The target is a C4-type zinc ribbon domain-containing protein from an FCB group bacterium, and the sequence shown may be just one domain of it. The site pairs a helical face, where hydrophobic and charged side chains mix, with a largely nonpolar patch of strands and loops.

Target sequence: MKEHAVKEELEHLVILNDIELLIDDLGKGNDAIERELGFDVSRKSDLEEARNRTRDKCNADLLRRYDRIRRKYGRVIAPVFDGVCYGCFQRLPTQLAQENRNEEILSCPHCGRFLYFMR

Starting binder: MKKKDEKLEKEFLELLEEQEKKVPKSEREAIGWNFFALYIFVESDNFEAEEERLEILKEFGGGKYYKFYKKAFNKLKKFKEE

This is the structural model for those sequences.
Amino acid sequence: MKEHAVKEELEHLVILNDIELLIDDLGKGNDAIERELGFDVSRKSDLEEARNRTRDKCNADLLRRYDRIRRKYGRVIAPVFDGVCYGCFQRLPTQLAQENRNEEILSCPHCGRFLYFMR
Amino acid sequence: MKKKDEKLEKEFLELLEEQEKKVPKSEREAIGWNFFALYIFVESDNFEAEEERLEILKEFGGGKYYKFYKKAFNKLKKFKEE
């Protein structure tokens, strides 16, 4: 798969991850509603619609892998700088770090997160 | 990797390291994530998507550091456009 196409797929997952983290934060505000009525229900609904639209753009296989990782971590994609996964801060095997410029969808062998190679 | 891409990555890392020194350790993961997402969209020339992301952050949960993200975005965008 071309580098551009791989980056596009990962970008959809980044956007989805962002939205889902925001929804999680609003869920904390929803939990606080048991004490106060301070959250904006219409805004949560807007985020959930955005989530659904973004999920529809994602490759189905990648989305299933994403959801599996999401159950374990809040952040599912990690940048790679100088051979290091910035999700778990472990050094990647040299072969993996040297050969990949986002031409394939790859996962960190330590934490499982999708890798986005910055270099 | 093109020299321009290497210089963009270096600028990004310097901005990230500088900001991480200013925030509590407990918030560094969230700062790193938002900064990473910012870099991805700038590196891809998808400035419109990053602007939308920043507006969502401003409105829904990123407001504490929104000004930092916006400033960093503008700096990296100008760097990329040069």

The structures are computed, and every outcome comes from comparing predicted interfaces, with nothing measured. Each mutant is judged against the parent sequence, the best design up to that point.

## Mutant 1

M1D+W33V+F60D alters binder Met1, which touches target Arg119; Trp33, which lies against Val14, Asn17, Arg75 and Ile77; and Phe60, which meets Leu26, Arg43 and Leu47. The predicted effect on binding is a probable impairment. The mutant cannot be placed reliably, perhaps because two large aromatic surfaces disappear together.

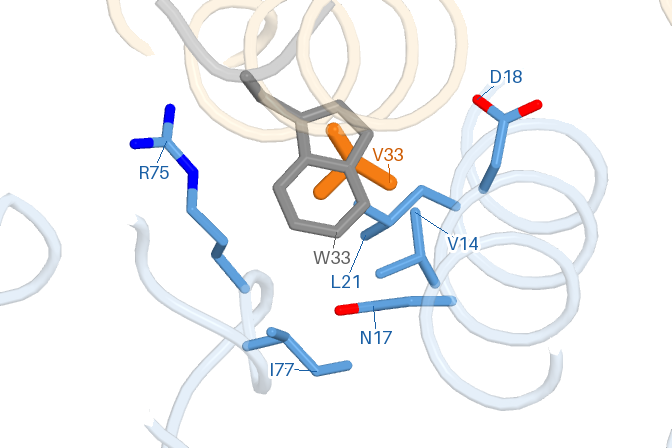
W33V near target Val14, Arg75 and Ile77, with the old side chain gray, the new one orange and target residues blue. Throughout, dashed lines are the polar contacts of just the one model drawn; the text goes by what most predictions agree on, which may be fewer bonds.

## Mutant 2

E9A+L13M edits the binder's first helix. Both old residues touch target Phe81, and Glu9 also forms a salt bridge with Arg119. With these edits applied, predicted binding is enhanced, and both are kept. The pose shifts: Ala9 meets Phe81 and Met118, while Met13 reaches Phe81, Tyr86 and Met118. Nonpolar packing here may outweigh the lost bridge.

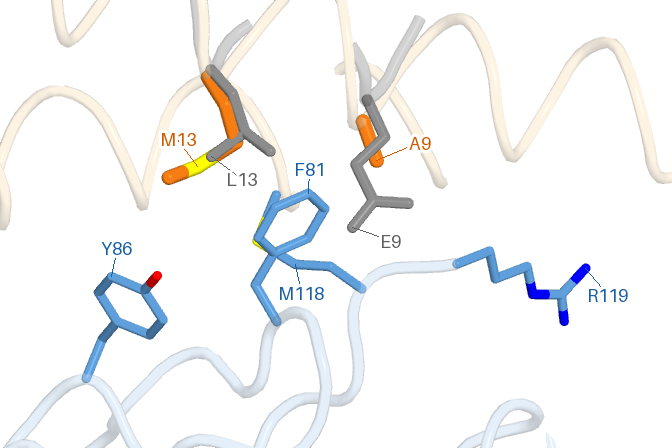
E9A+L13M beside target Phe81, Tyr86, Met118 and Arg119.

## Mutant 3

A9M+F12I+R53N replaces binder Ala9 and Phe12, both against target Met118, and Arg53, which pairs with Asp18. If these edits are made, binding is predicted to be much poorer. No dependable pose emerges. Crowding at position 9, the missing ring and the missing charge are all possible causes.

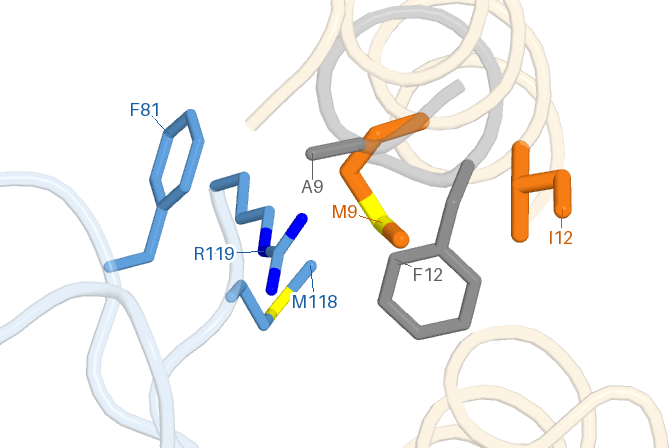
A9M+F12I laid onto the parent's pose, near target Phe81, Met118 and Arg119.

## Mutant 4

K2E+E59S changes binder Lys2, which has no lasting target contact, and Glu59, which makes a backbone hydrogen bond to target Arg43. Given these edits, the model would expect essentially unaltered binding, so the parent sequence stays. Glu2 remains free and Ser59 only grazes Arg43, suggesting that neither position contributes much.

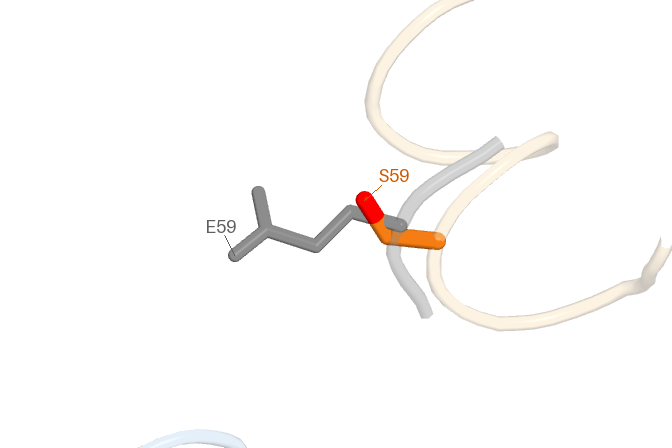
E59S, with no target residue close enough to be drawn.

## Mutant 5

D5E+Y39L lengthens binder Asp5, salt-bridged to target Arg119, and replaces Tyr39, which rests on Tyr116 and Met118. The prediction is a probable impairment of binding, with an uncertain pose. Glutamate preserves the charge, so losing the broad tyrosine ring is the likelier cause, though it is not tested alone.

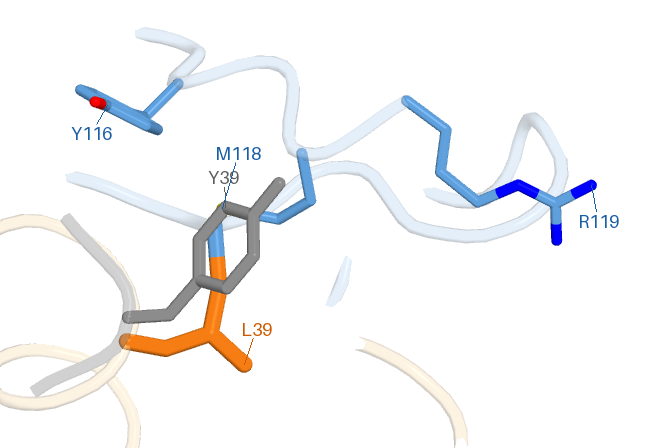
Y39L beside target Tyr116, Met118 and Arg119.

## Mutant 6

N34Q+F36S+R53T alters binder Asn34, which brushes target Asp18; Arg53, which pairs with that aspartate; and Phe36, which sits among Ile77, Ala78, Pro79 and Tyr116. With these edits applied, modelled binding is sharply reduced. The binder finds no reliable placement. Serine probably cannot fill the phenylalanine's nonpolar seat, and threonine cannot form a salt bridge.

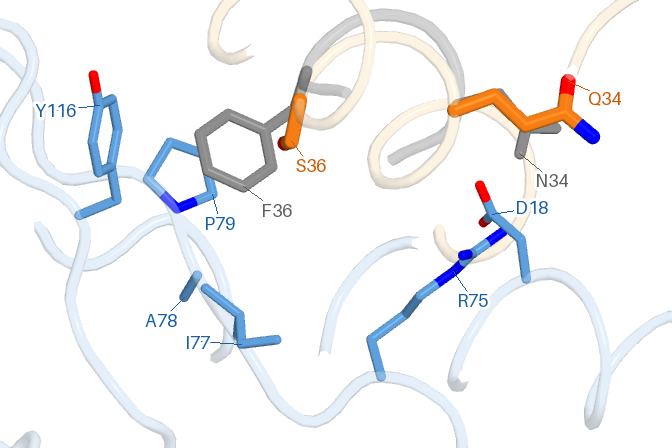
F36S+N34Q near target Asp18, Ile77, Pro79 and Tyr116.

## Mutant 7

M13V+F36T+F60Q replaces binder Met13, against target Phe81, Tyr86 and Met118; Phe36, in its seat by Pro79; and Phe60, against Arg43 and Leu47. If these edits are made, predicted binding is poorer. The pose is again unresolved, plausibly because all three helices give up hydrophobic surface.

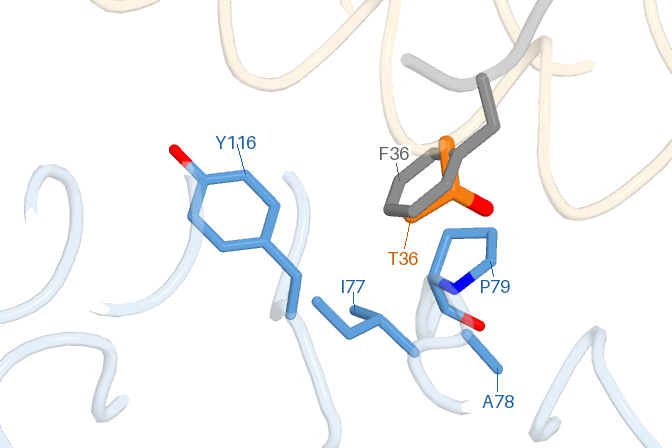
F36T beside target Ile77, Ala78, Pro79 and Tyr116.

## Mutant 8

E43K+S44G edits the binder's second helix. Glu43 forms salt bridges with target Lys7 and Arg119 and a hydrogen bond with Tyr116, though it lies near Glu3. Ser44 hydrogen-bonds to Glu11. Given these edits, the model would expect diminished binding. It settles on no trustworthy pose. Lysine would face positive neighbours, and glycine both removes a hydroxyl and tends to loosen helices.

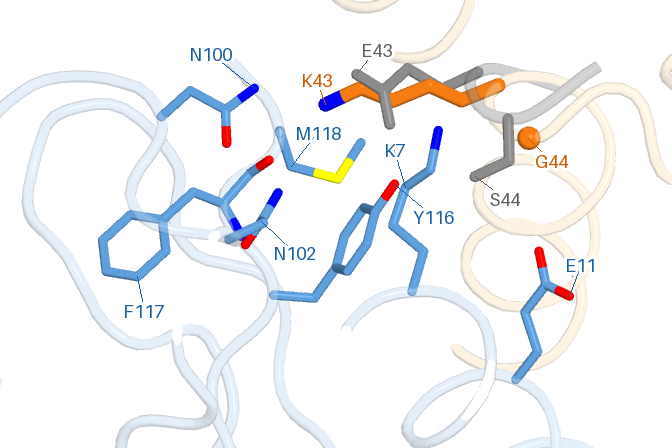
E43K+S44G near target Lys7, Glu11 and Tyr116.

## Mutant 9

E43D shortens the same binder glutamate, between target Lys7, Tyr116, Arg119 and Glu3, by one carbon. The prediction is a probable improvement in binding, and the edit is kept. Asp43 retains the bonds to Lys7 and Tyr116, gives up Arg119 and no longer sits near Glu3. Less repulsion may explain the gain, along with added packing elsewhere, such as binder Trp33 on target Val14.

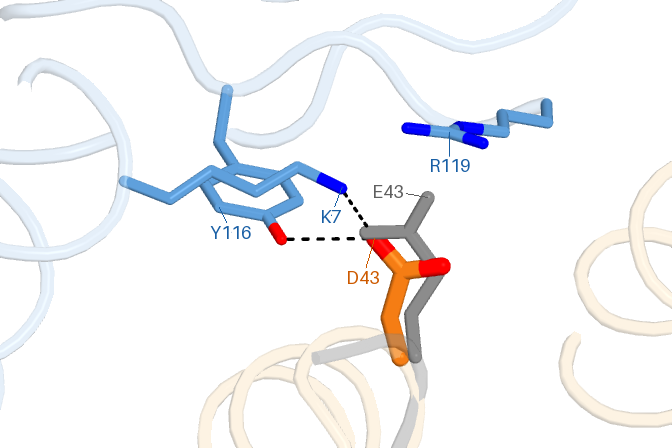
E43D beside target Lys7, Tyr116 and Arg119.

## Mutant 10

W33A+I40L changes binder Trp33, which touches target Val14, Asn17, Arg75 and Ile77 and hydrogen-bonds to Asp18, and Ile40, which touches Tyr116. With these edits applied, computed binding is reduced. Ala33 reaches only Arg75, while Leu40 adds Leu10 and Glu11 to its contacts. That extra reach apparently cannot make up for the indole ring.

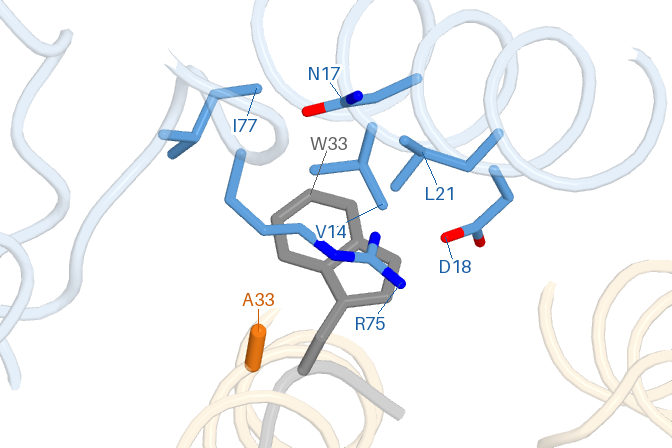
W33A near target Val14, Asp18, Arg75 and Ile77.

## Mutant 11

A9E+F36Y restores glutamate at binder position 9, where alanine touches target Phe81, Met118 and Arg119, and adds a hydroxyl to Phe36, by Pro79 and Tyr116. If these edits are made, binding is predicted to be far poorer. Glu9 touches only Arg119, and Tyr36 keeps Pro79 but trades Ile77, Ala78 and Tyr116 for Phe81. Binder Met13 also loses Tyr86 and Met118. Added polarity seems to disturb this patch.

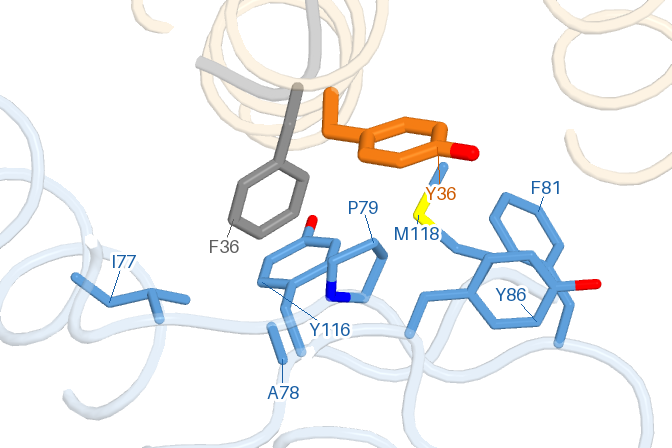
F36Y among target Ile77, Pro79, Phe81 and Tyr116.

## Mutant 12

S44D+G61T replaces binder Ser44, hydrogen-bonded to target Glu11, and Gly61, which has no persistent contact. Given these edits, the model would expect improved binding, and both carry forward. Asp44 hydrogen-bonds to His4 and lies against Lys7 and Glu11, while Thr61 skims Leu22. The new contacts, including binder Trp33 on target Ala78 and Gly87, may offset the like charge of Glu11.

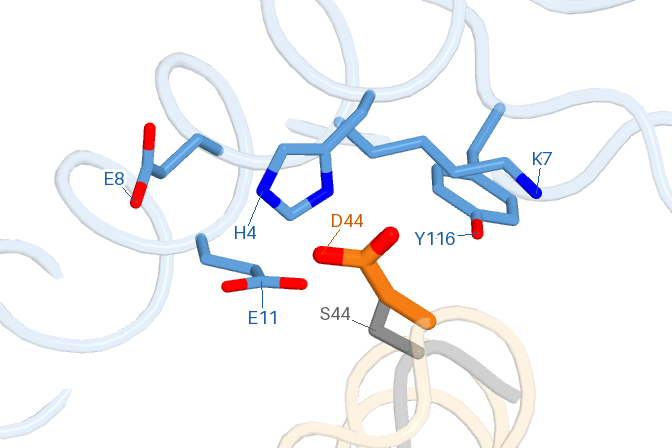
S44D near target His4, Lys7 and Glu11.

## Mutant 13

F12L+D43G alters binder Phe12, against target Met118, and Asp43, bonded to Lys7 and Tyr116. The prediction is a probable, and large, impairment of binding. The pose becomes unreliable. Glycine can make neither side-chain bond, although the lost ring at position 12 may matter too.

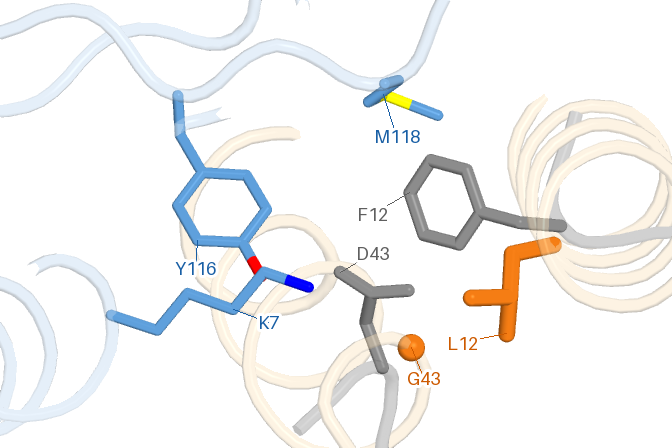
D43G+F12L laid onto the parent's pose, near target Lys7, Tyr116 and Met118.

## Mutant 14

D5E+A30D+I56M changes binder Asp5 and Ala30, neither now in steady contact, and Ile56, which just reaches target Leu22. With these edits applied, predicted binding is enhanced, and all three are kept. Met56 nestles against Ile19 and Leu22, Asp30 forms a salt bridge with Arg75, and Glu5 brushes Arg119. Methionine's longer, flexible chain and the new charge pair could both help.

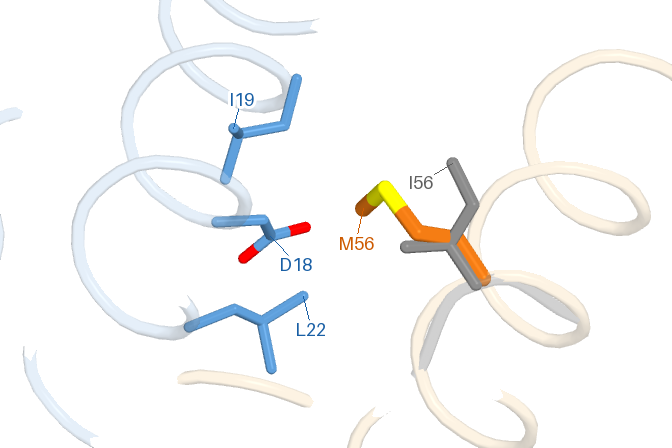
I56M beside target Asp18, Ile19 and Leu22.

## Mutant 15

F36W+E59K enlarges binder Phe36, now against target Pro79 and Tyr86, and reverses the charge of Glu59, at the fringe of Arg43. If these edits are made, modelled binding is poorer. Trp36 adds Met118 and Lys59 pairs with Asp46, but binder Arg53 loses target Ile15 and Leu57 loses Leu22. The local gains do not explain the result, which may reflect a less snug third helix.

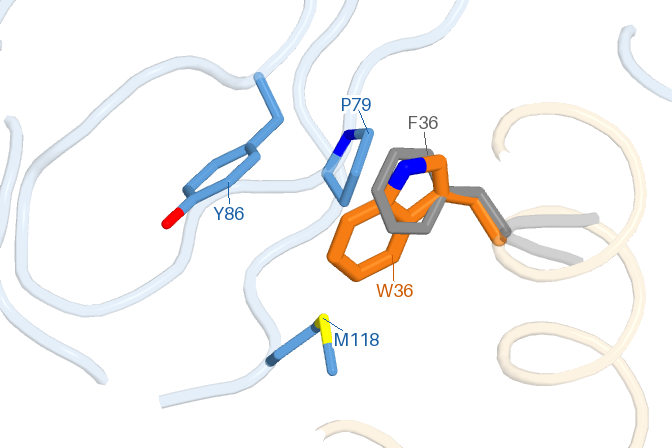
F36W beside target Pro79, Tyr86 and Met118.

## Mutant 16

K3E+E6K+G32F replaces three binder residues without stable target contacts, two in the opening loop and one in the second helix. Given these edits, the model would expect improved binding, and all are kept. Phe32 lies against target Pro79 and Tyr86, while Glu3 and Lys6 stay free. The new ring is the likeliest contributor, and the gain comes despite losing the bridge from binder Asp30 to target Arg75.

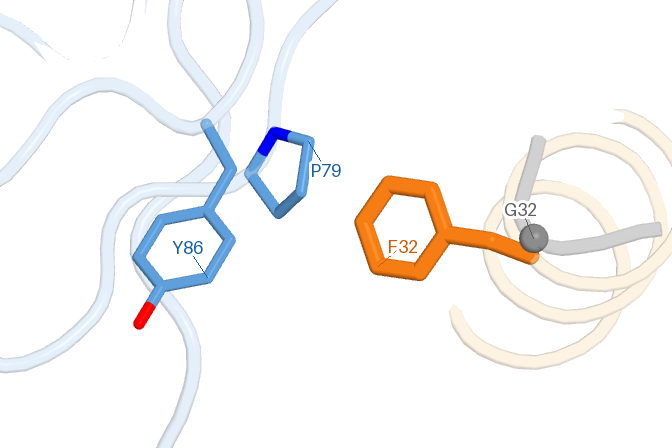
G32F beside target Pro79 and Tyr86.

## Mutant 17

A37V+F41Q+M56E alters binder Ala37, which grazes target Val14; Phe41, against Glu11, Val14 and Ile15; and Met56, against Ile19 and Leu22. The prediction is a probable impairment of binding, and a large one. The pose shifts, Val37 meets Asp18, and neither Gln41 nor Glu56 holds a contact. Polar side chains seem ill suited to this hydrophobic stripe, even with new salt bridges to Arg75.

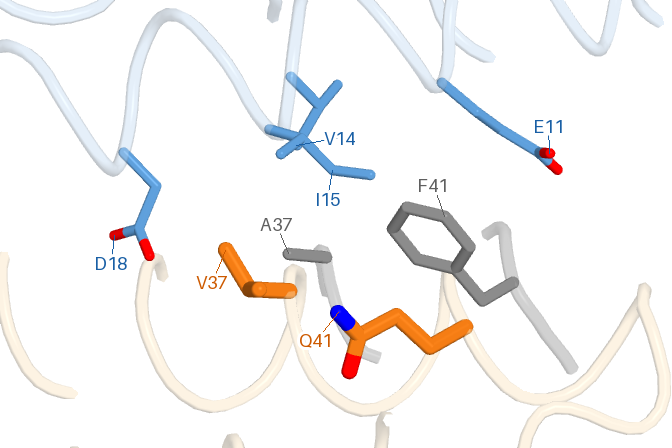
F41Q+A37V near target Glu11, Val14, Ile15 and Asp18.

## The resulting design

The best design is mutant 16, with a confidently modelled interface and predicted binding far better than the start's. It carries K3E+D5E+E6K+E9A+L13M+A30D+G32F+E43D+S44D+I56M+G61T.

Final binder: MKEKEKKLAKEFMELLEEQEKKVPKSEREDIFWNFFALYIFVDDDNFEAEEERLEMLKEFTGGKYYKFYKKAFNKLKKFKEE

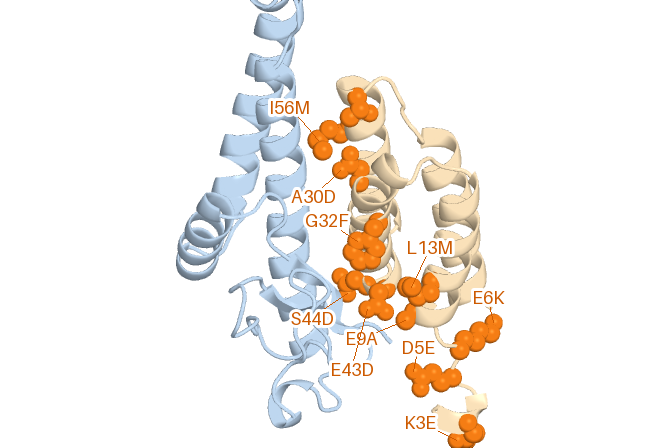
The final complex, with the target pale blue, the binder pale orange and side chains that differ from the start as orange spheres.

## What the target wants

The predictions favor broad nonpolar cover of the target patch around Pro79, Phe81, Tyr86, Tyr116 and Met118. The binder supplies it with a small Ala9, a flexible Met13, Ile40, and aromatic rings at positions 12, 32, 33, 36 and 39. On the target's helical face, they favor hydrophobic side chains: binder Phe41 over Val14 and Ile15, Met56 over Ile19 and Leu22, and Phe60 over Leu22, Arg43 and Leu47.

Among the polar contacts, they favor a short acid at binder position 43 for target Lys7 and Tyr116, Asp44 for His4, and Arg53 for Asp18. Only E43D is tested alone, so the other preferences are inferred from grouped edits.

The predictions argue against shrinking the aromatic residues, making the hydrophobic positions polar, or removing the acid at position 43. Position 36 looks especially particular, since every mutant replacing its phenylalanine fares worse, whether the substitute is smaller or larger. Extra salt bridges at the rim do not appear to repay lost packing.